Student: Which surface of the target, a putative endonuclease from Flavobacteriaceae, does this nanobody cover? Both chains are numbered sequentially, with no antibody scheme.

Target: MKTYYVYILKCSDGSYYTDFTSNLDAKIEVHQSGKRSDLYTFQRGPVQLVFSAEFNVPMFAIAAKKQIGRWSKAKKEALINGEFNFSVHS

Starting nanobody: QVKLEESGGGLVQAGGSLRLSCAASERTRSINAAAWFRQAPGAEREFVAVIFWNDGFTYYADSVKGRFTISRDNAKVTVYLQMNNLKREDTAVYFCAVGIPTSSGRRIRFILYWGQGTQVTVSS

Predicted structure:
């Protein structure tokens, strides 16, 4: 069963970066390396993984990235601080 | 285990409309998102649409944009797919799926649960 992640990094400038991947650990190492000038996180390191959600279907992770990408900084912070659940119906 | 009950499938002429429903059991845990997938004979299951429960964000496959609308009823824990201007290529078994968390906090794992499917057949 293949695994897909949506994740949020907090950058050194306080900004947030959201993306999806099939290999979270490897992708975090790439962001932390500081070697990829084509990435948003370039020169914004060190980065901190502050949220991830794991799915067994890729389209859920892709859609989640698009959903989170439309959120304000404040809404991302509310999620990270536990002010609401990413899983919302209980 | 989550139980999903799909309904609303059937035979319809090209250009027509159908509304699919998917009801989650009343004892269903939190739902992150619900989606519709479809599978035509001899094909792989393909994504149709997803809705995220917390903010109502929707995302559609290109092949159905403008014709299909996914929606939810929070009180009934029910997901709908309104299908308009149906085409013969929309013929498939339609599956409801929901994402249910298996952990909590800032590193959350979700597992998808699937319905049994409902047949949609679009004729001439």
């Amino acid at each position: 069963m293949k695994t897909y992640y949506v994740y949020i990094l907090k950058c050194s400038d306080g900004s947030y970066y959201t993306d999806f991947t099939s290999n979270l650990d490897a992708k975090i190492e790439v962001h932390q390396s500081g070697k990829r000038s084509d990435l948003y996180t370039f020169q914004r390191g060190p980065v901190q993984l502050v949220f991830s959600a794991e799915f067994n279907v890729p389209m859920f992770a892709i859609a989640a990235k698009k959903q989170i990408g439309r959120w304000s900084k404040a809404k991302k912070e509310a999620l990270i601080n536990g002010e609401f659940n990413f899983s919302v119906h209980s | 285990q989550v139980k999903l009950e799909e309904s609303g499938g059937g035979l319809v002429q090209a250009g027509g409309s159908l509304r699919l429903s998917c009801a989650a059991s009343e004892r269903t845990r939190s739902i992150n998102a619900a989606a519709w997938f479809r599978q035509a004979p001899g094909a792989e299951r393909e994504f149709v649409a997803v809705i995220f429960w917390n903010d109502g964000f929707t995302y559609y496959a290109d092949s159905v944009k403008g014709r299909f609308t996914i929606s939810r009823d929070n009180a009934k824990v029910t997901v709908y797919l309104q299908m308009n201007n149906l085409k013969r290529e929309d013929t498939a078994v339609y599956f409801c799926a929901v994402g249910i968390p298996t952990s909590s906090g800032r590193r959350i794992r979700f597992i998808l649960y699937w319905g049994q499917g409902t047949q949609v057949t679009v004729s001439s």

Tutor: It covers the target's strand from Leu49 to Phe55, the adjoining loop, a helix bearing Met59, Phe60 and Gln67, and the tail around Phe86. CDR3 runs along the strand, CDR2 lies against the helix, and CDR1 meets the tail. All structures and binding effects here are computed, and none is measured.

Student: In the first trial, does I108A retain, exceed or fall short of the starting design's binding?

Tutor: It retains it, as predicted. This CDR3 residue trades side-chain contact with target Phe51 for Ala53, while keeping its backbone hydrogen bonds to target Ser52 and Glu54. Those probably matter more than its bulk. The starting design remains the current lead.

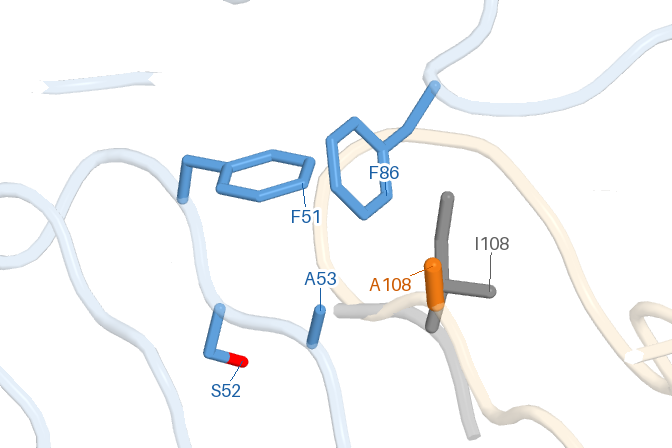
I108A beside target Phe51, Ser52, Ala53 and Phe86, with the old side chain gray, the new one orange and the target's residues blue. These views use one predicted model apiece and draw its polar contacts as dashes; the text follows the consensus of the predictions, so the two can differ.

Student: What would you expect from G99F?

Tutor: Expect weaker binding. Gly99 in CDR3 only grazes target Phe60, whereas phenylalanine contacts both Phe55 and Phe60. But binder Ala33 loses Phe60, Asn54 its hydrogen bond to target Gln67, and Asp55 its salt bridge to target Lys75. The ring may push its neighbours out of place, and it is not kept.

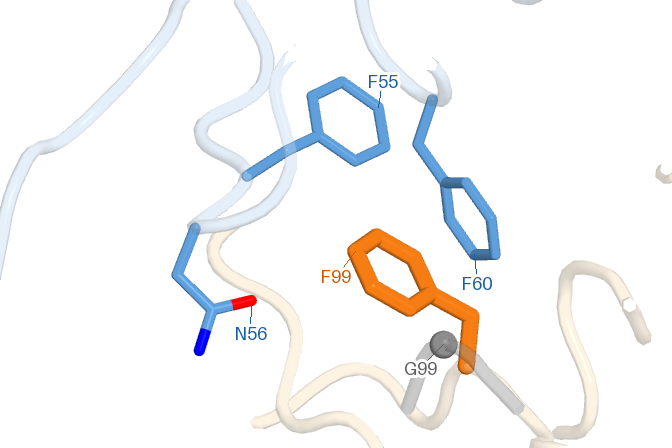
G99F with target Phe55, Asn56 and Phe60.

Student: What does N32I do to affinity?

Tutor: It lowers it, by prediction. Isoleucine at this CDR1 position still touches target Phe86 and Ser87, but its side chain cannot make asparagine's hydrogen bond to the Phe86 backbone. That loss is the likely cost, so Asn32 stays.

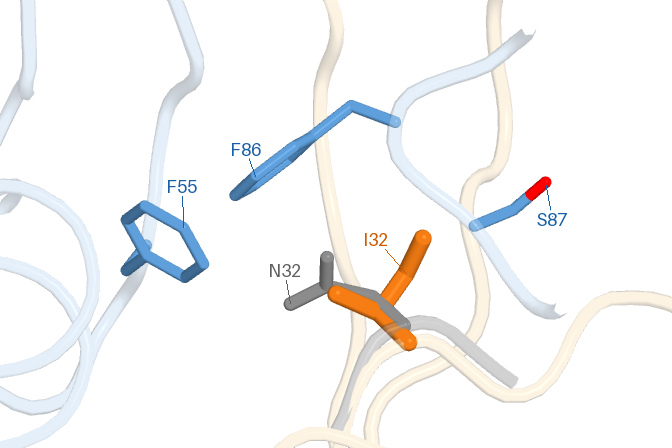
N32I with target Phe55, Phe86 and Ser87.

Student: How does F110H compare with the current lead?

Tutor: It exceeds it in predicted binding. Phe110 in CDR3 lies against target Ala53, Phe55, Phe86 and Ser87, and pairs with the Glu54 backbone. Histidine gives up Ala53 but keeps the aromatic neighbours and the pairing, adding hydrogen bonds to Ser87 and the Glu54 backbone. A polar ring seems to suit this partly polar site. This becomes the current lead.

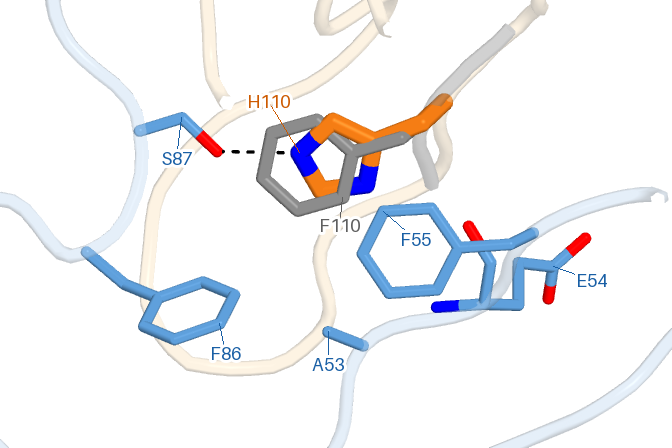
F110H with target Ala53, Glu54, Phe55, Phe86 and Ser87.

Student: What should I expect from Y59G with G99K?

Tutor: Expect much weaker binding, with no reliable placement of the nanobody. Glycine removes the CDR2 ring that rests on target Met59, Ala63 and Lys66, while lysine puts a charge near target Phe60. Either could be responsible, and neither is kept.

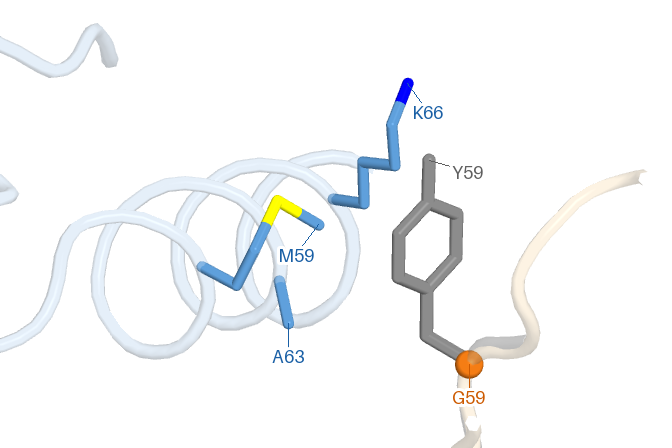
Y59G, laid onto the earlier design's pose, with target Met59, Ala63 and Lys66.

Student: And what does G99Y do to affinity?

Tutor: It lowers predicted affinity sharply. Like phenylalanine, tyrosine reaches target Phe55 and Phe60. Meanwhile the binder's hold on the tail loosens: Arg29 loses target Ser90, Trp53 loses Val88, and Ile108 loses Phe86. A large ring again seems to disturb the wider fit, so Gly99 stays.

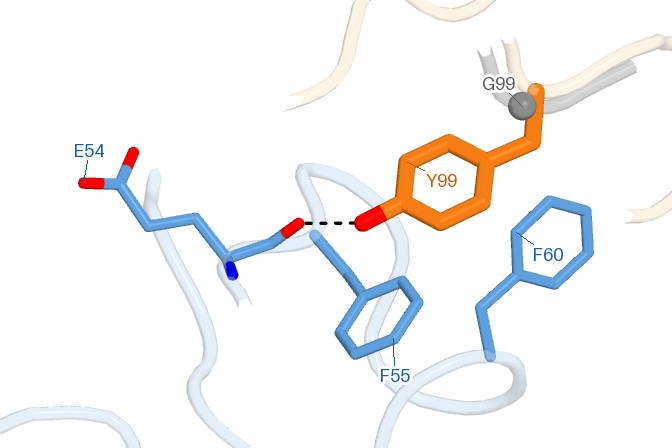
G99Y with target Glu54, Phe55 and Phe60.

Student: Does W53Y retain the current lead's binding?

Tutor: It is predicted to fall far short. Trp53 in CDR2 rests against target Val88, and with tyrosine no dependable pose emerges. The broader indole may be needed there or may support the loop, but that contact alone does not explain so large a drop. Tryptophan stays.

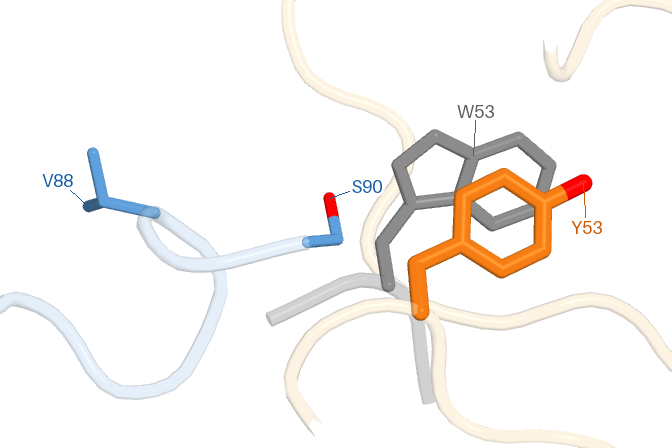
W53Y with target Val88 and Ser90.

Student: What would you expect from S30A plus F57I?

Tutor: Expect far weaker binding, and an uncertain pose. In the current lead, Ser30 in CDR1 only brushes the target's tail, while Phe57 in CDR2 lies across target Lys66, Gln67 and Arg70. A flat ring suits those long side chains, making its loss a plausible cause, though the substitutions are not separated. Both are dropped.

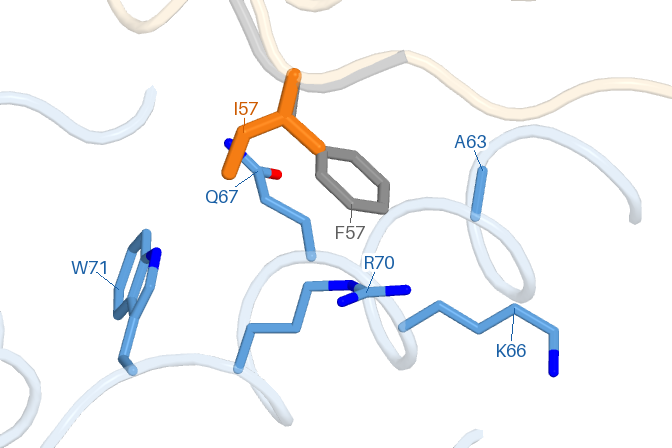
F57I, laid onto the earlier design's pose, with target Ala63, Lys66, Gln67, Arg70 and Trp71.

Student: How does L112V affect affinity?

Tutor: It raises predicted affinity greatly. Valine keeps this CDR3 position's contacts with target Val57 and Phe60, and its backbone gains a hydrogen bond to target Asn56. Binder Trp114 also reaches Val57 as Phe37 lets go of it. The shorter side chain may let the loop settle closer. This is now the current lead.

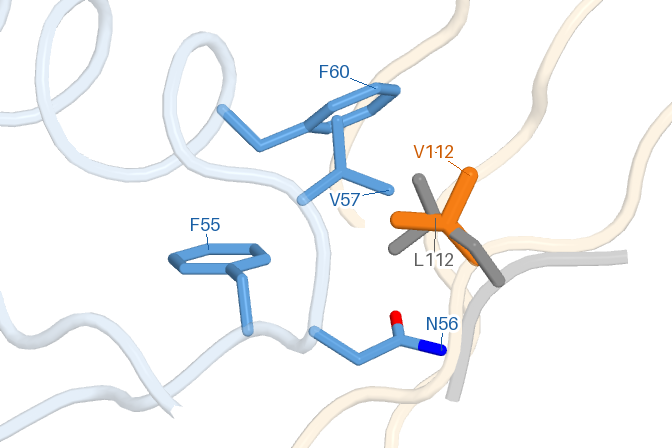
L112V with target Phe55, Asn56, Val57 and Phe60.

Student: Does N54D retain, exceed or fall short of that binding?

Tutor: It falls short, by prediction. Asn54 in CDR2 links helix and tail, hydrogen bonding to target Gln67 and the Phe86 backbone. Aspartate loses both and merely skims the tail, and binder Asp55 loses its bond to target Trp71. The amide's ability to donate hydrogen bonds probably matters, so asparagine stays.

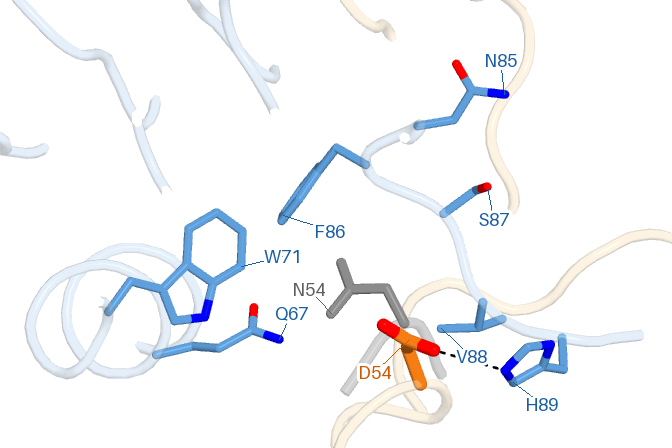
N54D with target Gln67, Trp71, Phe86 and neighbouring tail residues.

Student: What would you expect from N54I with V112E?

Tutor: Expect much weaker binding. Ile54 touches target Phe84, Phe86 and Val88, but gives up asparagine's hydrogen bonds. Glu112 bonds to the target's Asn56 backbone, yet brings a charge against nonpolar Val57 and Phe60, and binder Phe37 and Ala97 lose Phe60. Both substitutions could hurt, and neither is carried forward.

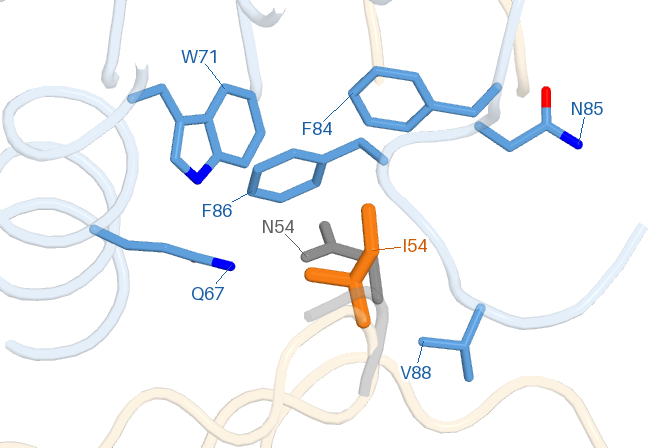
N54I with target Gln67, Trp71, Phe84, Asn85, Phe86 and Val88.

Student: What does I108V do to affinity?

Tutor: Nothing meaningful; predicted affinity holds steady. Valine keeps target Phe51, trades Phe86 for Ala53, and preserves the backbone bonds to Ser52 and Glu54. As with alanine, strand pairing seems to count more than side-chain size. The current lead keeps isoleucine.

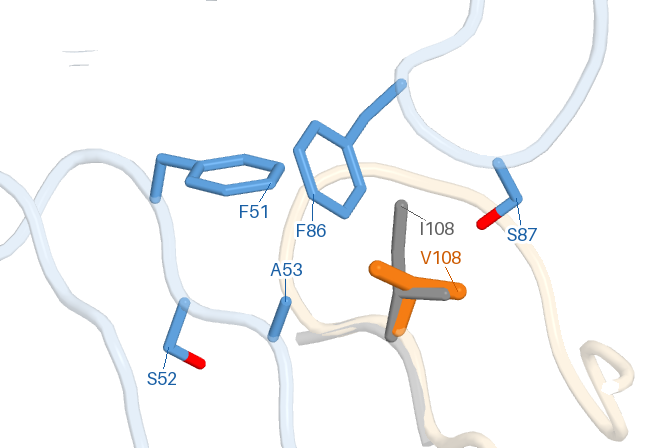
I108V with target Phe51, Ser52, Ala53, Phe86 and Ser87.

Student: How does H110L compare with the current lead?

Tutor: Its predicted binding falls short. Leucine contacts target Ala53, Phe55 and Phe86 and still pairs with Glu54, but histidine's extra bonds to Ser87 and the Glu54 backbone disappear. Phenylalanine also lacks them, which suggests they are histidine's advantage. His110 stays.

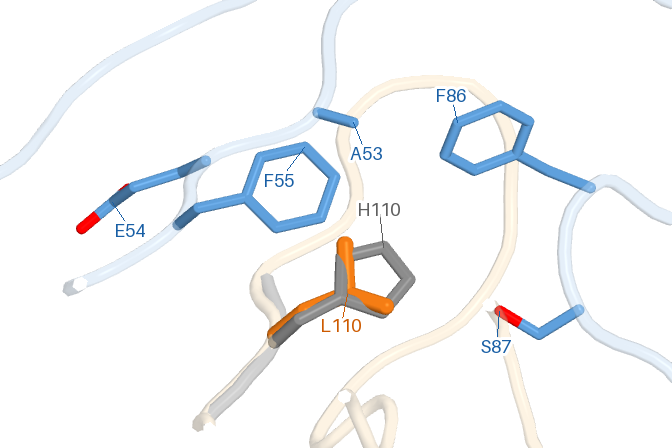
H110L with target Ala53, Glu54, Phe55, Phe86 and Ser87.

Student: What should I expect from A35I and V112N together?

Tutor: Expect far weaker binding, without a trustworthy pose. Ala35 in CDR1 and Val112 both touch target Phe60. Isoleucine may crowd that ring, and asparagine puts a polar group on a nonpolar patch. Their effects cannot be told apart, and both are discarded.

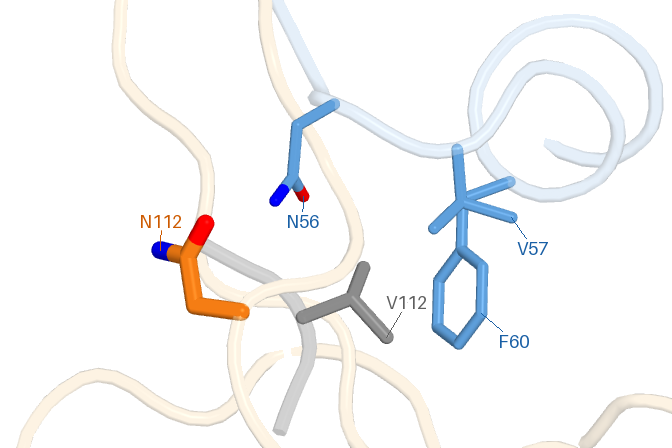
V112N, laid onto the earlier design's pose, with target Asn56, Val57 and Phe60.

Student: What do R27Y and G99P do to affinity?

Tutor: Computed affinity stays about the same. Position 27 in CDR1 has no lasting target contact with either residue. Pro99 reaches target Phe55 and Phe60, while binder Asn54 loses its bond to the target's Phe86 backbone, so gains and losses may cancel. Compact proline seems easier to accommodate than an aromatic ring, though it is not tried alone. The current lead is unchanged.

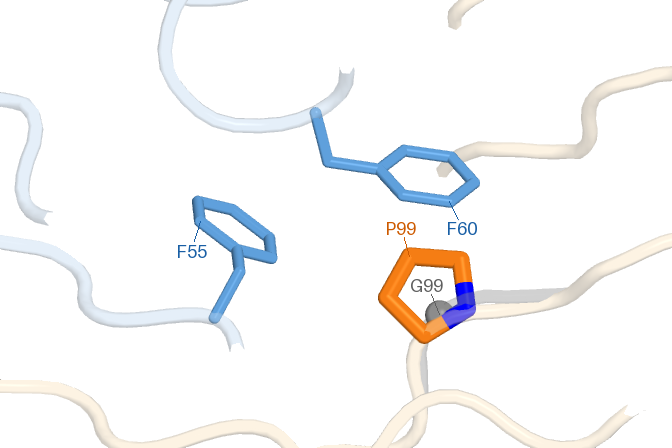
G99P with target Phe55 and Phe60.

Student: Does T28I with R106N retain, exceed or fall short of the current lead's binding?

Tutor: It exceeds it, as predicted. Position 28 in CDR1 goes from grazing target Ser90 to bonding with it through its own backbone. In CDR3, Asn106 keeps arginine's pairing with target Ser52, trades a bond to the Leu49 backbone for bonds to the Val50 and Ile80 backbones, and nestles against Phe51 and Ile80. A short amide may fit this strand edge well, but neither substitution can be credited alone. Both enter the current lead.

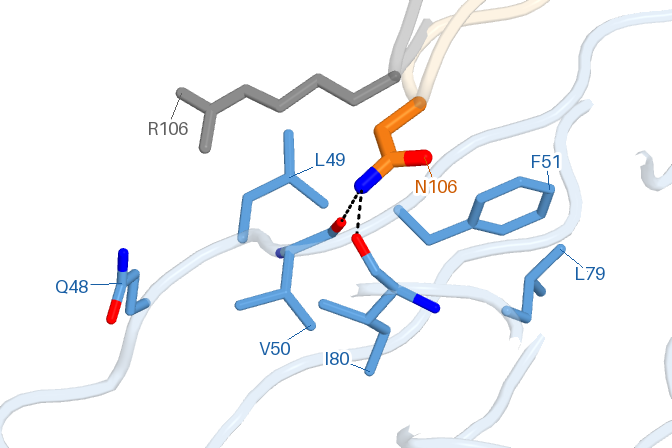
R106N with target Gln48, Leu49, Val50, Phe51, Leu79 and Ile80.

Student: What would you expect from F57V with A97E?

Tutor: Expect much weaker binding, with no convincing pose. Valine removes the ring lying over target Lys66, Gln67 and Arg70, and glutamate replaces a small CDR3 residue touching target Phe60 with a larger, charged one. Either might disrupt the interface, so neither is kept.

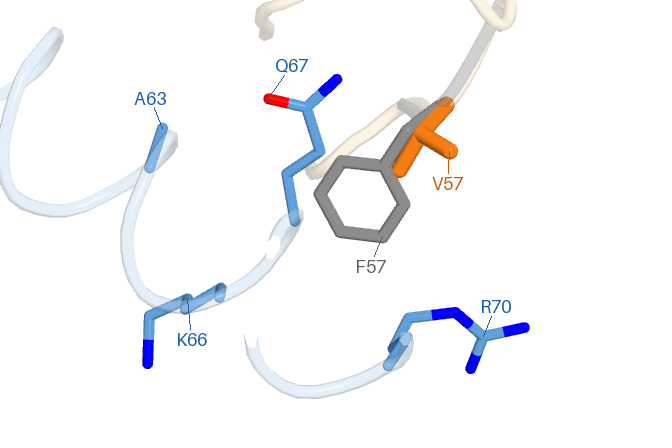
F57V, laid onto the earlier design's pose, with target Ala63, Lys66, Gln67 and Arg70.

Student: Which design is best overall?

Tutor: The one carrying T28I, R106N, F110H and L112V. It is predicted to bind far better than the start, with a confidently modelled interface.

Final nanobody: QVKLEESGGGLVQAGGSLRLSCAASERIRSINAAAWFRQAPGAEREFVAVIFWNDGFTYYADSVKGRFTISRDNAKVTVYLQMNNLKREDTAVYFCAVGIPTSSGNRIRHIVYWGQGTQVTVSS

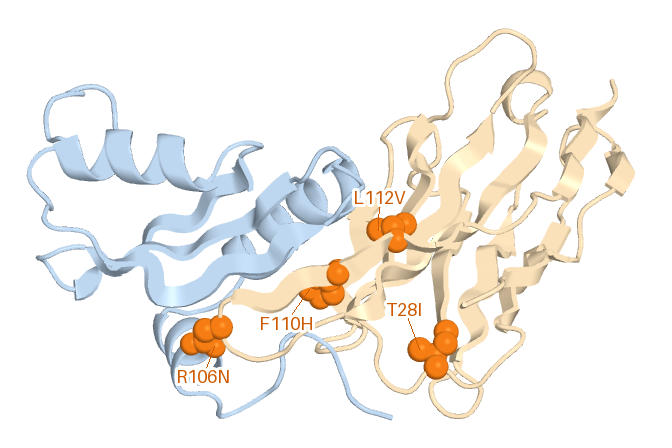
The whole final complex, with the target pale blue, the binder pale orange and the side chains that differ from the start as orange spheres.

Student: So what does this target want from a binder?

Tutor: Along the target's strand, the predictions favor backbone pairing through binder positions 106, 108 and 110. Position 108 tolerates smaller nonpolar side chains, while 110 does best with histidine, which combines a ring with hydrogen bonding. Asn106 is favored in company with Ile28.

Around target Val57 and Phe60, they favor compact, nonpolar binder residues: valine at 112, with Ala35, Ala97 and Gly99 retained. Toward the target's tail and Gln67, they favor the binder's Asn32 and Asn54 amides, with Trp53 against target Val88. Binder Phe57 and Tyr59 appear worth keeping over the helix, though they are only changed alongside other substitutions.

The predictions argue against aromatic rings at 99, shrinking Trp53, and giving up the hydrogen bonds at 32, 54 or 110. Less certainly, since the evidence comes from paired substitutions, they argue against charged or polar side chains beside target Phe60.